The target was an aspartyl/asparaginyl beta-hydroxylase from Planctomycetota.

Target sequence: MPALRELANRWYRRGVGDAARPVVHRIEAVCPALRTLETPENFDAIRSELLALLPHRKGIPKYHDLDPGRGHLSSEADGDASWRVFMLYAMGAKPAENRARCPRTCELVEAIPDLFQAFFSILEPHKSVPPHEGPYAGYLRYHLPLVVPTDKPPRMRIRDHWHTWREGEGLLFDDHWEHEVENHSDQVRVVLIVDILRPLPWLRDRVNRLVTRTLLRRRYGQRIAQGKQPDL

Starting minibinder: ETLFEAAKDFFGILLQIVLILINDPDADKEFVRSIFSDIEDILDSEVWPKDFKVENMTDDEKKEFMKYRKNIKELIESN

Backbone model:
Amino acid sequence: MPALRELANRWYRRGVGDAARPVVHRIEAVCPALRTLETPENFDAIRSELLALLPHRKGIPKYHDLDPGRGHLSSEADGDASWRVFMLYAMGAKPAENRARCPRTCELVEAIPDLFQAFFSILEPHKSVPPHEGPYAGYLRYHLPLVVPTDKPPRMRIRDHWHTWREGEGLLFDDHWEHEVENHSDQVRVVLIVDILRPLPWLRDRVNRLVTRTLLRRRYGQRIAQGKQPDL
Amino acid sequence: ETLFEAAKDFFGILLQIVLILINDPDADKEFVRSIFSDIEDILDSEVWPKDFKVENMTDDEKKEFMKYRKNIKELIESN
């Protein structure tokens, strides 16, 4: 784990104060552009592109294939059930094959200001995600639910807040707080994740952009931009 | 105390970015130059001394941070 990311996380928390970090953020106050993804036309376009991928989801990388240090989140607790990630944008990197399959989704998410990353997050049936914190404090996470199980609807805890997804209803939250996903459904759950840079005062904002452009882009996004993928 | 530690973290972050880029043989030179220019602009600004209230620090603390700034700028100029 790079020392720079840990140093940046500590510094961002000092800059905003932990007592002032809401669990859930008001979309209209932070990034009203995210609401454009929720219009009927845009939601239907995004969902249609995702649904075309689902029959082939076993070819989609597991989360731990993209971030090996976090493998316990992806597969180990729930047998063969997996958490899969179809990456669309990562810190400047644009995976060409994935983007060609989802042109409308990519167009829509790239119009979101301060875009950090965007991907489809696919939980296979019965895949829960144990308690964890997001790895970088410099972003906020938006969920747009695209496919929500109806038998035993999954739910997410973020600190003391429990959230249940409803298709088309977005949530913006602070991924750096501890959270978990409880999923006992026989059905797949899919959300579109859109991460945006955390609003920060000018100095911290400038530094956050430097860290994103240099270290995180180099380590993570550059591999995706080069078309390198784990074996299917 | 927390402002002093925040300033140390700030300089530490900038130094780490510079060292990573200097030691990356595959980094695009125009990209590196752009990042170094942004770092120099930040270091030359009035924002960081004001945000950390450097004027209220001891003389030794002020000298420490001016040395960090100078060292980072010299490292950039040498590369």

All structures and effects described here come from computational prediction rather than measurement, so real binding may differ.

## Step 1: Leu21 to Lys

Swapping the binder's Leu21 to Lys was predicted to be strongly deleterious. Leu21, in the first helix, had rested against the target's Thr214, and with lysine there the binder could not be placed reliably. Partly burying a charge may have been too costly.

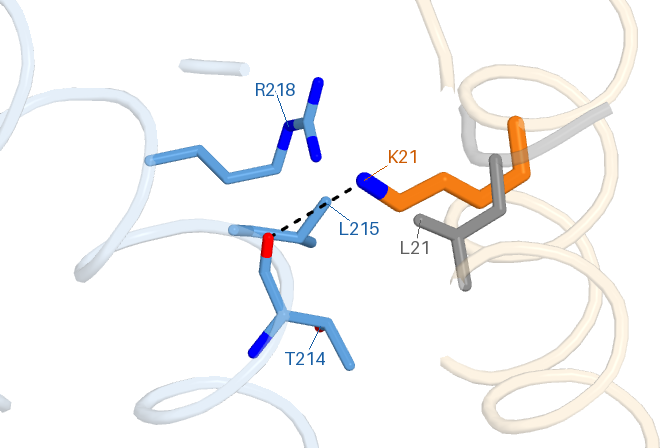
Leu21 to Lys, with the old side chain in gray, the new one in orange, and target residues Thr214, Leu215 and Arg218 in blue. Throughout, dashed lines are the polar contacts of just the one model drawn; the discussion ignores those that don't recur across predictions.

## Step 2: Phe10 to Glu

With Phe10 to Glu, also in the first helix, computed binding dropped steeply. The ring had nestled among the target's Trp11, Leu203 and Val207, a greasy patch probably ill suited to a carboxylate. No dependable complex emerged, and the starting design remained the parent.

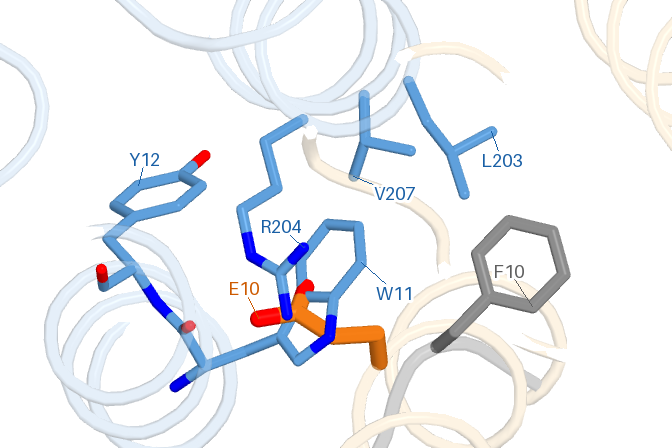
Phe10 to Glu, overlaid on the parent's pose, near target Trp11, Leu203 and Val207.

## Step 3: Ala6 to Ser

Ala6 to Ser was predicted to stabilize the complex. This first-helix position kept its backbone hydrogen bond to the target's Trp11 and added hydrogen bonds to Trp11 and Arg204, a plausible benefit of the small hydroxyl. The variant became the parent.

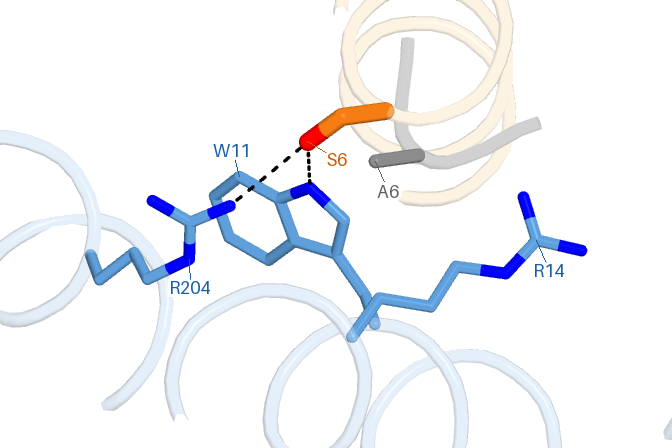
Ala6 to Ser beside target Trp11, Arg14 and Arg204.

## Step 4: Positions 5, 24 and 47

Together, Glu5 to Leu, Asp24 to Arg and Val47 to Ile came out far behind in the prediction. Glu5 had only grazed the target's Arg14, Val47 had touched its Trp202, and the loop residue Asp24 had formed a salt bridge with its Arg217. The variant's placement was uncertain. Reversing a charge beside an arginine is a likely culprit, though the swaps were not separated.

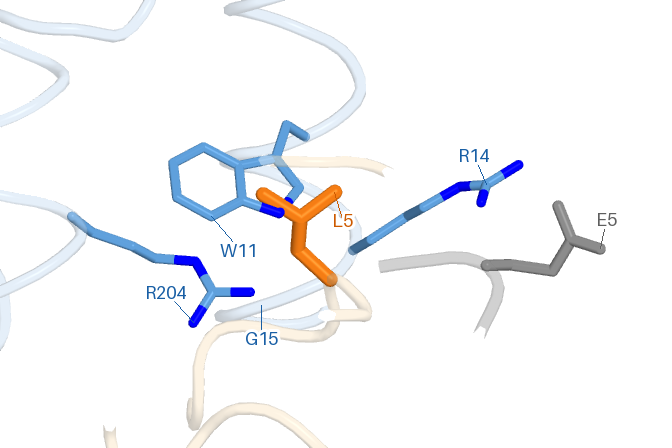
Glu5 to Leu, overlaid on the parent's pose, near target Trp11, Arg14 and Arg204.

## Step 5: Positions 1, 3 and 9

A variant combining Glu1 to Met, Leu3 to Asp and Asp9 to Val was predicted to bind more tightly. Binder positions 1 and 3 had made no lasting contact. Now Met1 lay against the target's Arg10, Trp11 and Arg14, with a backbone hydrogen bond to Arg14, and Asp3 formed a salt bridge to that same arginine. Val9 gave up the aspartate's bridges to Arg10 and Arg14 and sat against target Leu7 and Trp11.

The binder's Ser6 also traded its earlier hydrogen bonds for one to Arg14. More nonpolar contact with a charge pair retained may explain the gain, but no single swap can be credited. All three were carried forward in the new parent.

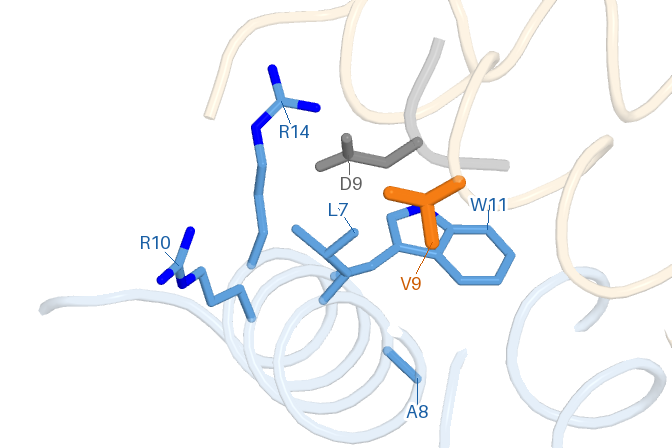
Asp9 to Val among target Leu7, Arg10, Trp11 and Arg14.

## Step 6: Positions 1, 51 and 52

Computed binding went down sharply with Met1 to Arg, Asp51 to Ala and Phe52 to Leu. Arg1 lost methionine's contacts, perhaps repelled by the target's Arg10 and Arg14, and the binder's Asp3 and Ser6 also let go of Arg14. In the third helix, Ala51 and Leu52 still reached target Leu203, but the former lost a salt bridge to Arg204 and the latter a contact with Trp11. Any of these losses could have mattered.

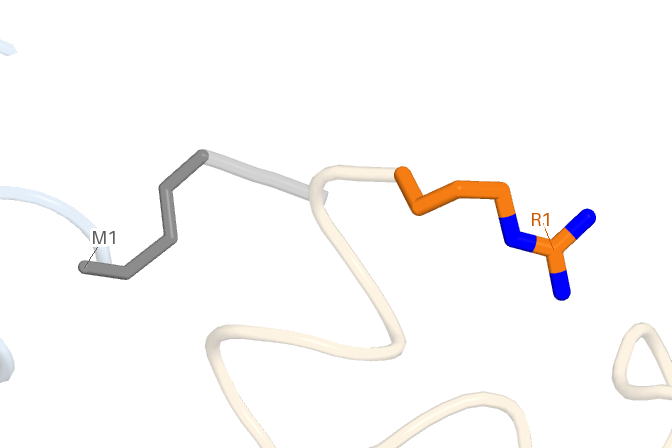
Met1 to Arg, with the parent overlaid on the new pose and no target residue near enough to draw.

## Step 7: Ile17 to Pro

Ile17 to Pro was predicted to destabilize the complex severely. Isoleucine had reached from the first helix to the target's Leu210, Val211, Thr214 and Leu215. Proline offers less nonpolar surface and lacks the backbone NH that a helix relies on, which could explain why no convincing arrangement was found.

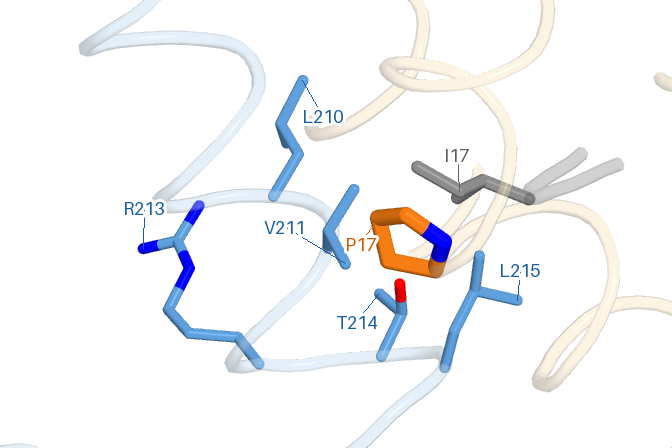
Ile17 to Pro, overlaid on the parent's pose, facing target Leu210, Val211, Thr214 and Leu215.

## Step 8: Positions 1, 16 and 31

With Met1 to Val, Gln16 to Leu and Phe31 to Trp, the binder was predicted to bind more weakly. The shorter Val1 kept the target's Arg10 and the backbone bond to Arg14 but no longer covered Trp11. Leu16 held target Leu215 and lost Leu4. In the second helix, Trp31 merely brushed target Arg213, whereas phenylalanine had leaned on both Arg213 and Thr214. Thinner packing at several sites may have added up.

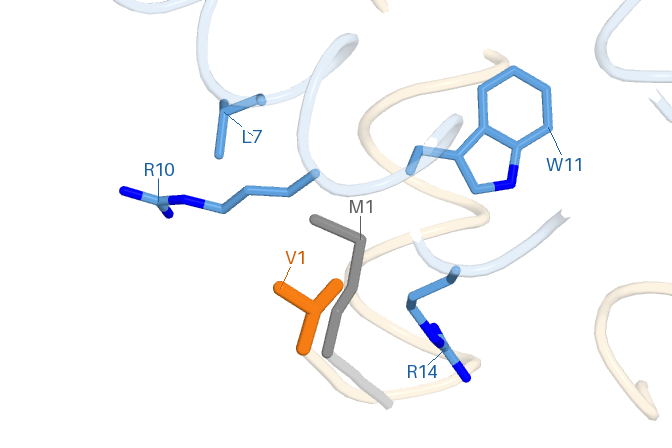
Met1 to Val near target Arg10, Trp11 and Arg14.

## Step 9: Asp24 to Gln

On its own, Asp24 to Gln fell far behind the parent in the prediction. In this parent, the loop aspartate formed a salt bridge with the target's Arg218. Neutral glutamine cannot form one, and the binder's position became uncertain, suggesting that the charge pair was an anchor.

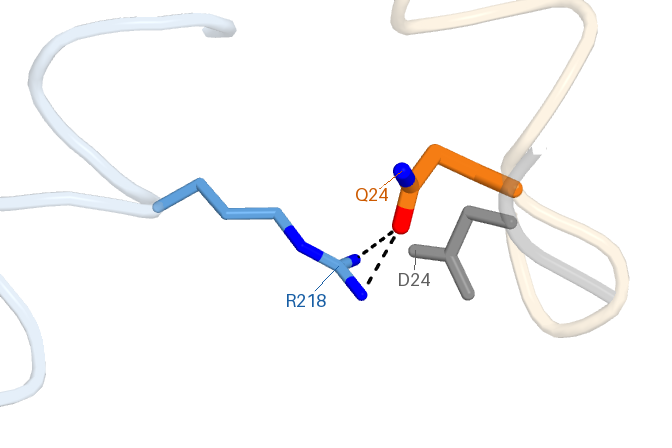
Asp24 to Gln beside target Arg218.

## Step 10: Leu21 to Phe

Leu21 to Phe was predicted to be neutral. Leucine had only skimmed the target's Thr214 and Arg218, while the ring settled onto Thr214. However, the binder's Ile17, Ile20 and Phe31 lost touch with target Val211, Leu215 and Thr214, respectively, possibly cancelling the gain. The parent kept leucine.

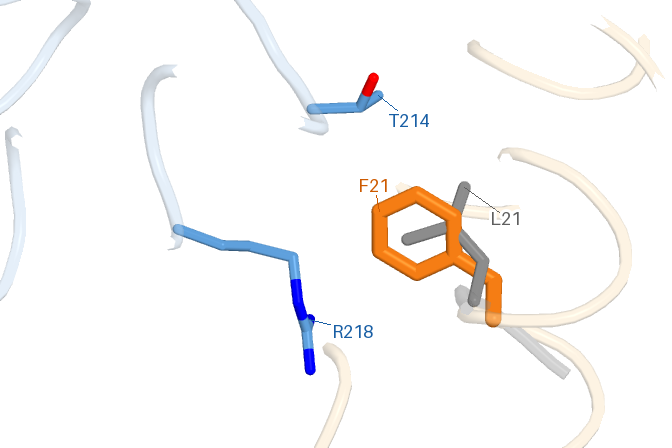
Leu21 to Phe next to target Thr214 and Arg218.

## Step 11: Ile13 to Leu

Computed binding hardly moved with Ile13 to Leu. From the first helix, leucine kept isoleucine's contacts with the target's Leu4, Ala8 and Val207 and added Trp11 and Val211. The extra contacts brought no evident advantage, so either side chain seemed to suit this nonpolar site. The swap was not kept.

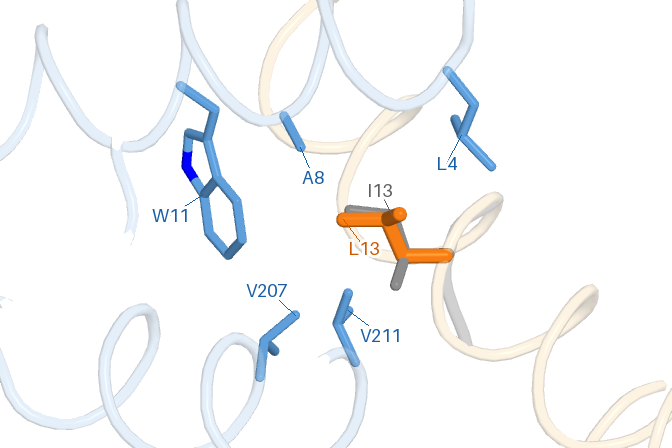
Ile13 to Leu among target Leu4, Ala8, Trp11, Val207 and Val211.

## Step 12: Positions 13, 24 and 42

Combining Ile13 to Leu, Asp24 to Leu and Ile42 to Phe was predicted to be highly deleterious, and gave no trustworthy complex. Leu13 had been tolerated alone, so suspicion fell on the lost salt bridge to target Arg218. A bulky ring where the second helix's Ile42 had met target Arg206 may also have hurt.

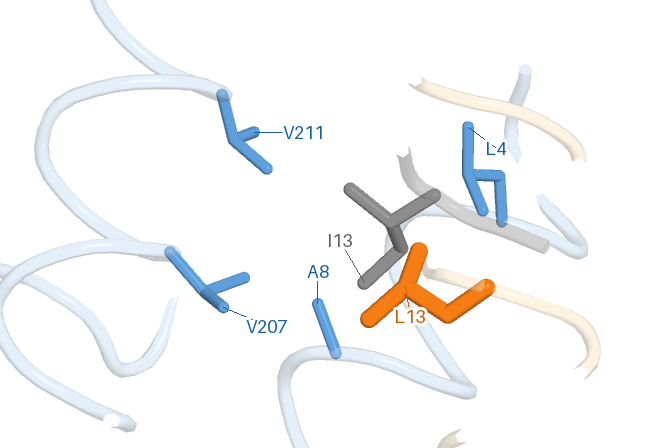
Ile13 to Leu with target Leu4, Ala8, Val207 and Val211.

## Step 13: Asp24 to Pro

The Asp24 to Pro variant was predicted to bind much more weakly. Proline made no persistent contact, leaving the target's Arg218 without this partner, and the binder's Phe31 slipped off target Thr214. The result again pointed to the missing negative charge.

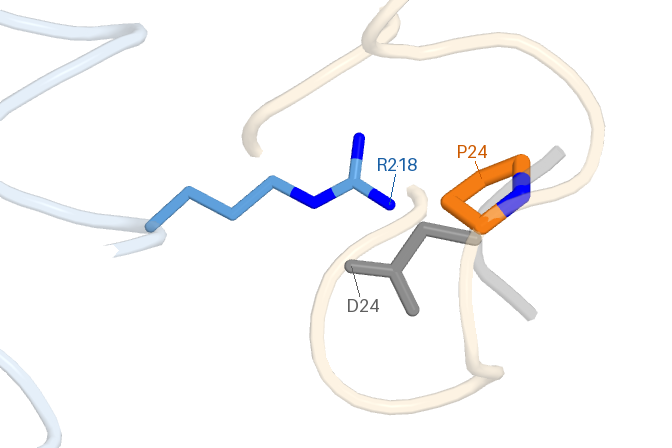
Asp24 to Pro near target Arg218.

## Step 14: Positions 1, 2 and 3

Met1 to Leu, Thr2 to Gln and Asp3 to Glu together sent computed binding far down. The original residues had gathered around the target's Arg14, with Met1 lying against it, Thr2 just within reach and Asp3 pairing with its charge. The variant had no reliable placement, and the old contacts do not explain why such mild swaps cost so much.

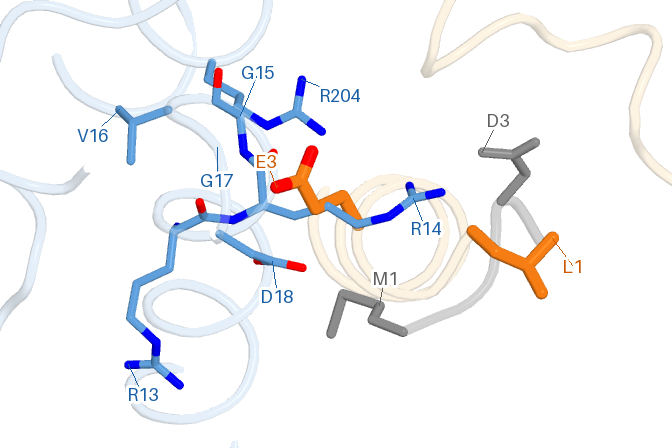
Met1 to Leu and Asp3 to Glu, overlaid on the parent's pose, near target Arg13 through Asp18 and Arg204.

## Step 15: Phe52 to Tyr

Phe52 to Tyr was predicted to destabilize the complex greatly. The third-helix ring still met the target's Leu203, but a hydrogen bond replaced its packing against Trp11. Nonpolar contact may have been worth more there than a polar bond, and the parent kept phenylalanine.

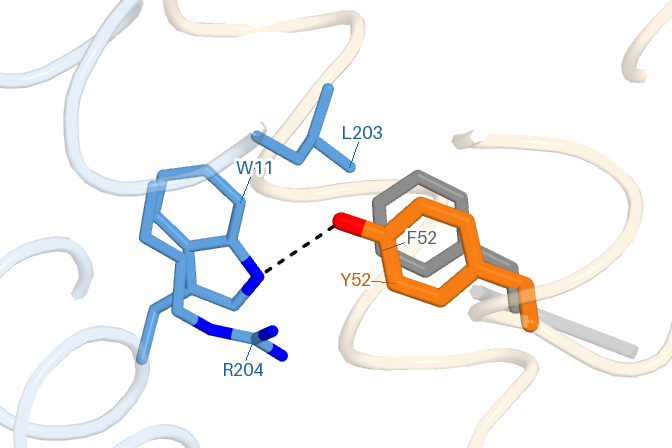
Phe52 to Tyr beside target Trp11, Leu203 and Arg204.

## The resulting design

The best design was the parent from step 5, carrying Glu1 to Met, Leu3 to Asp, Ala6 to Ser and Asp9 to Val. It came out far ahead of the start in the prediction, with a confidently modelled interface.

Final sequence: MTDFESAKVFFGILLQIVLILINDPDADKEFVRSIFSDIEDILDSEVWPKDFKVENMTDDEKKEFMKYRKNIKELIESN

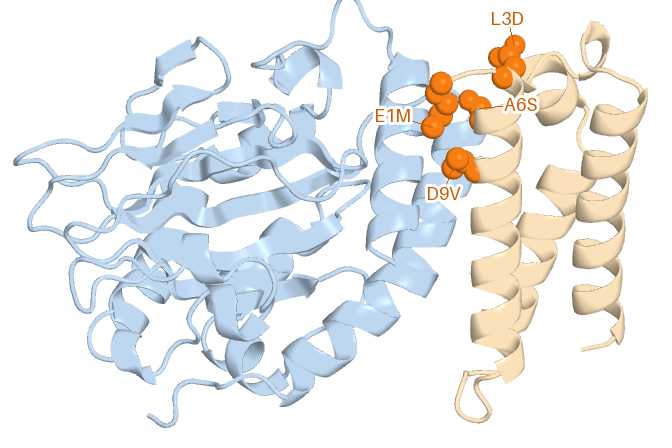
The whole final complex, with the target in pale blue, the binder in pale orange and the changed side chains as orange spheres.

## What this target wants

The predictions favored a nonpolar core, with binder Phe10, Ile13, Ile17 and Phe52 covering the target's helices around Trp11, Leu203, Val207 and Leu210. Acidic binder residues met the surrounding target arginines: Asp3 with Arg14, Asp24 with Arg218, Asp38 with Arg213 and Asp51 with Arg204. Of these, only Asp24 was changed alone, and every variant lacking it fared far worse. Serine was preferred to alanine at binder position 6, while Met1, Asp3 and Val9 were favored as a group.

Nonpolar alternatives were tolerated at binder positions 13 and 21. The predictions argued against glutamate at 10, lysine at 21, proline within the helix at 17, a hydroxyl on the ring at 52, and removing the negative charge at 24.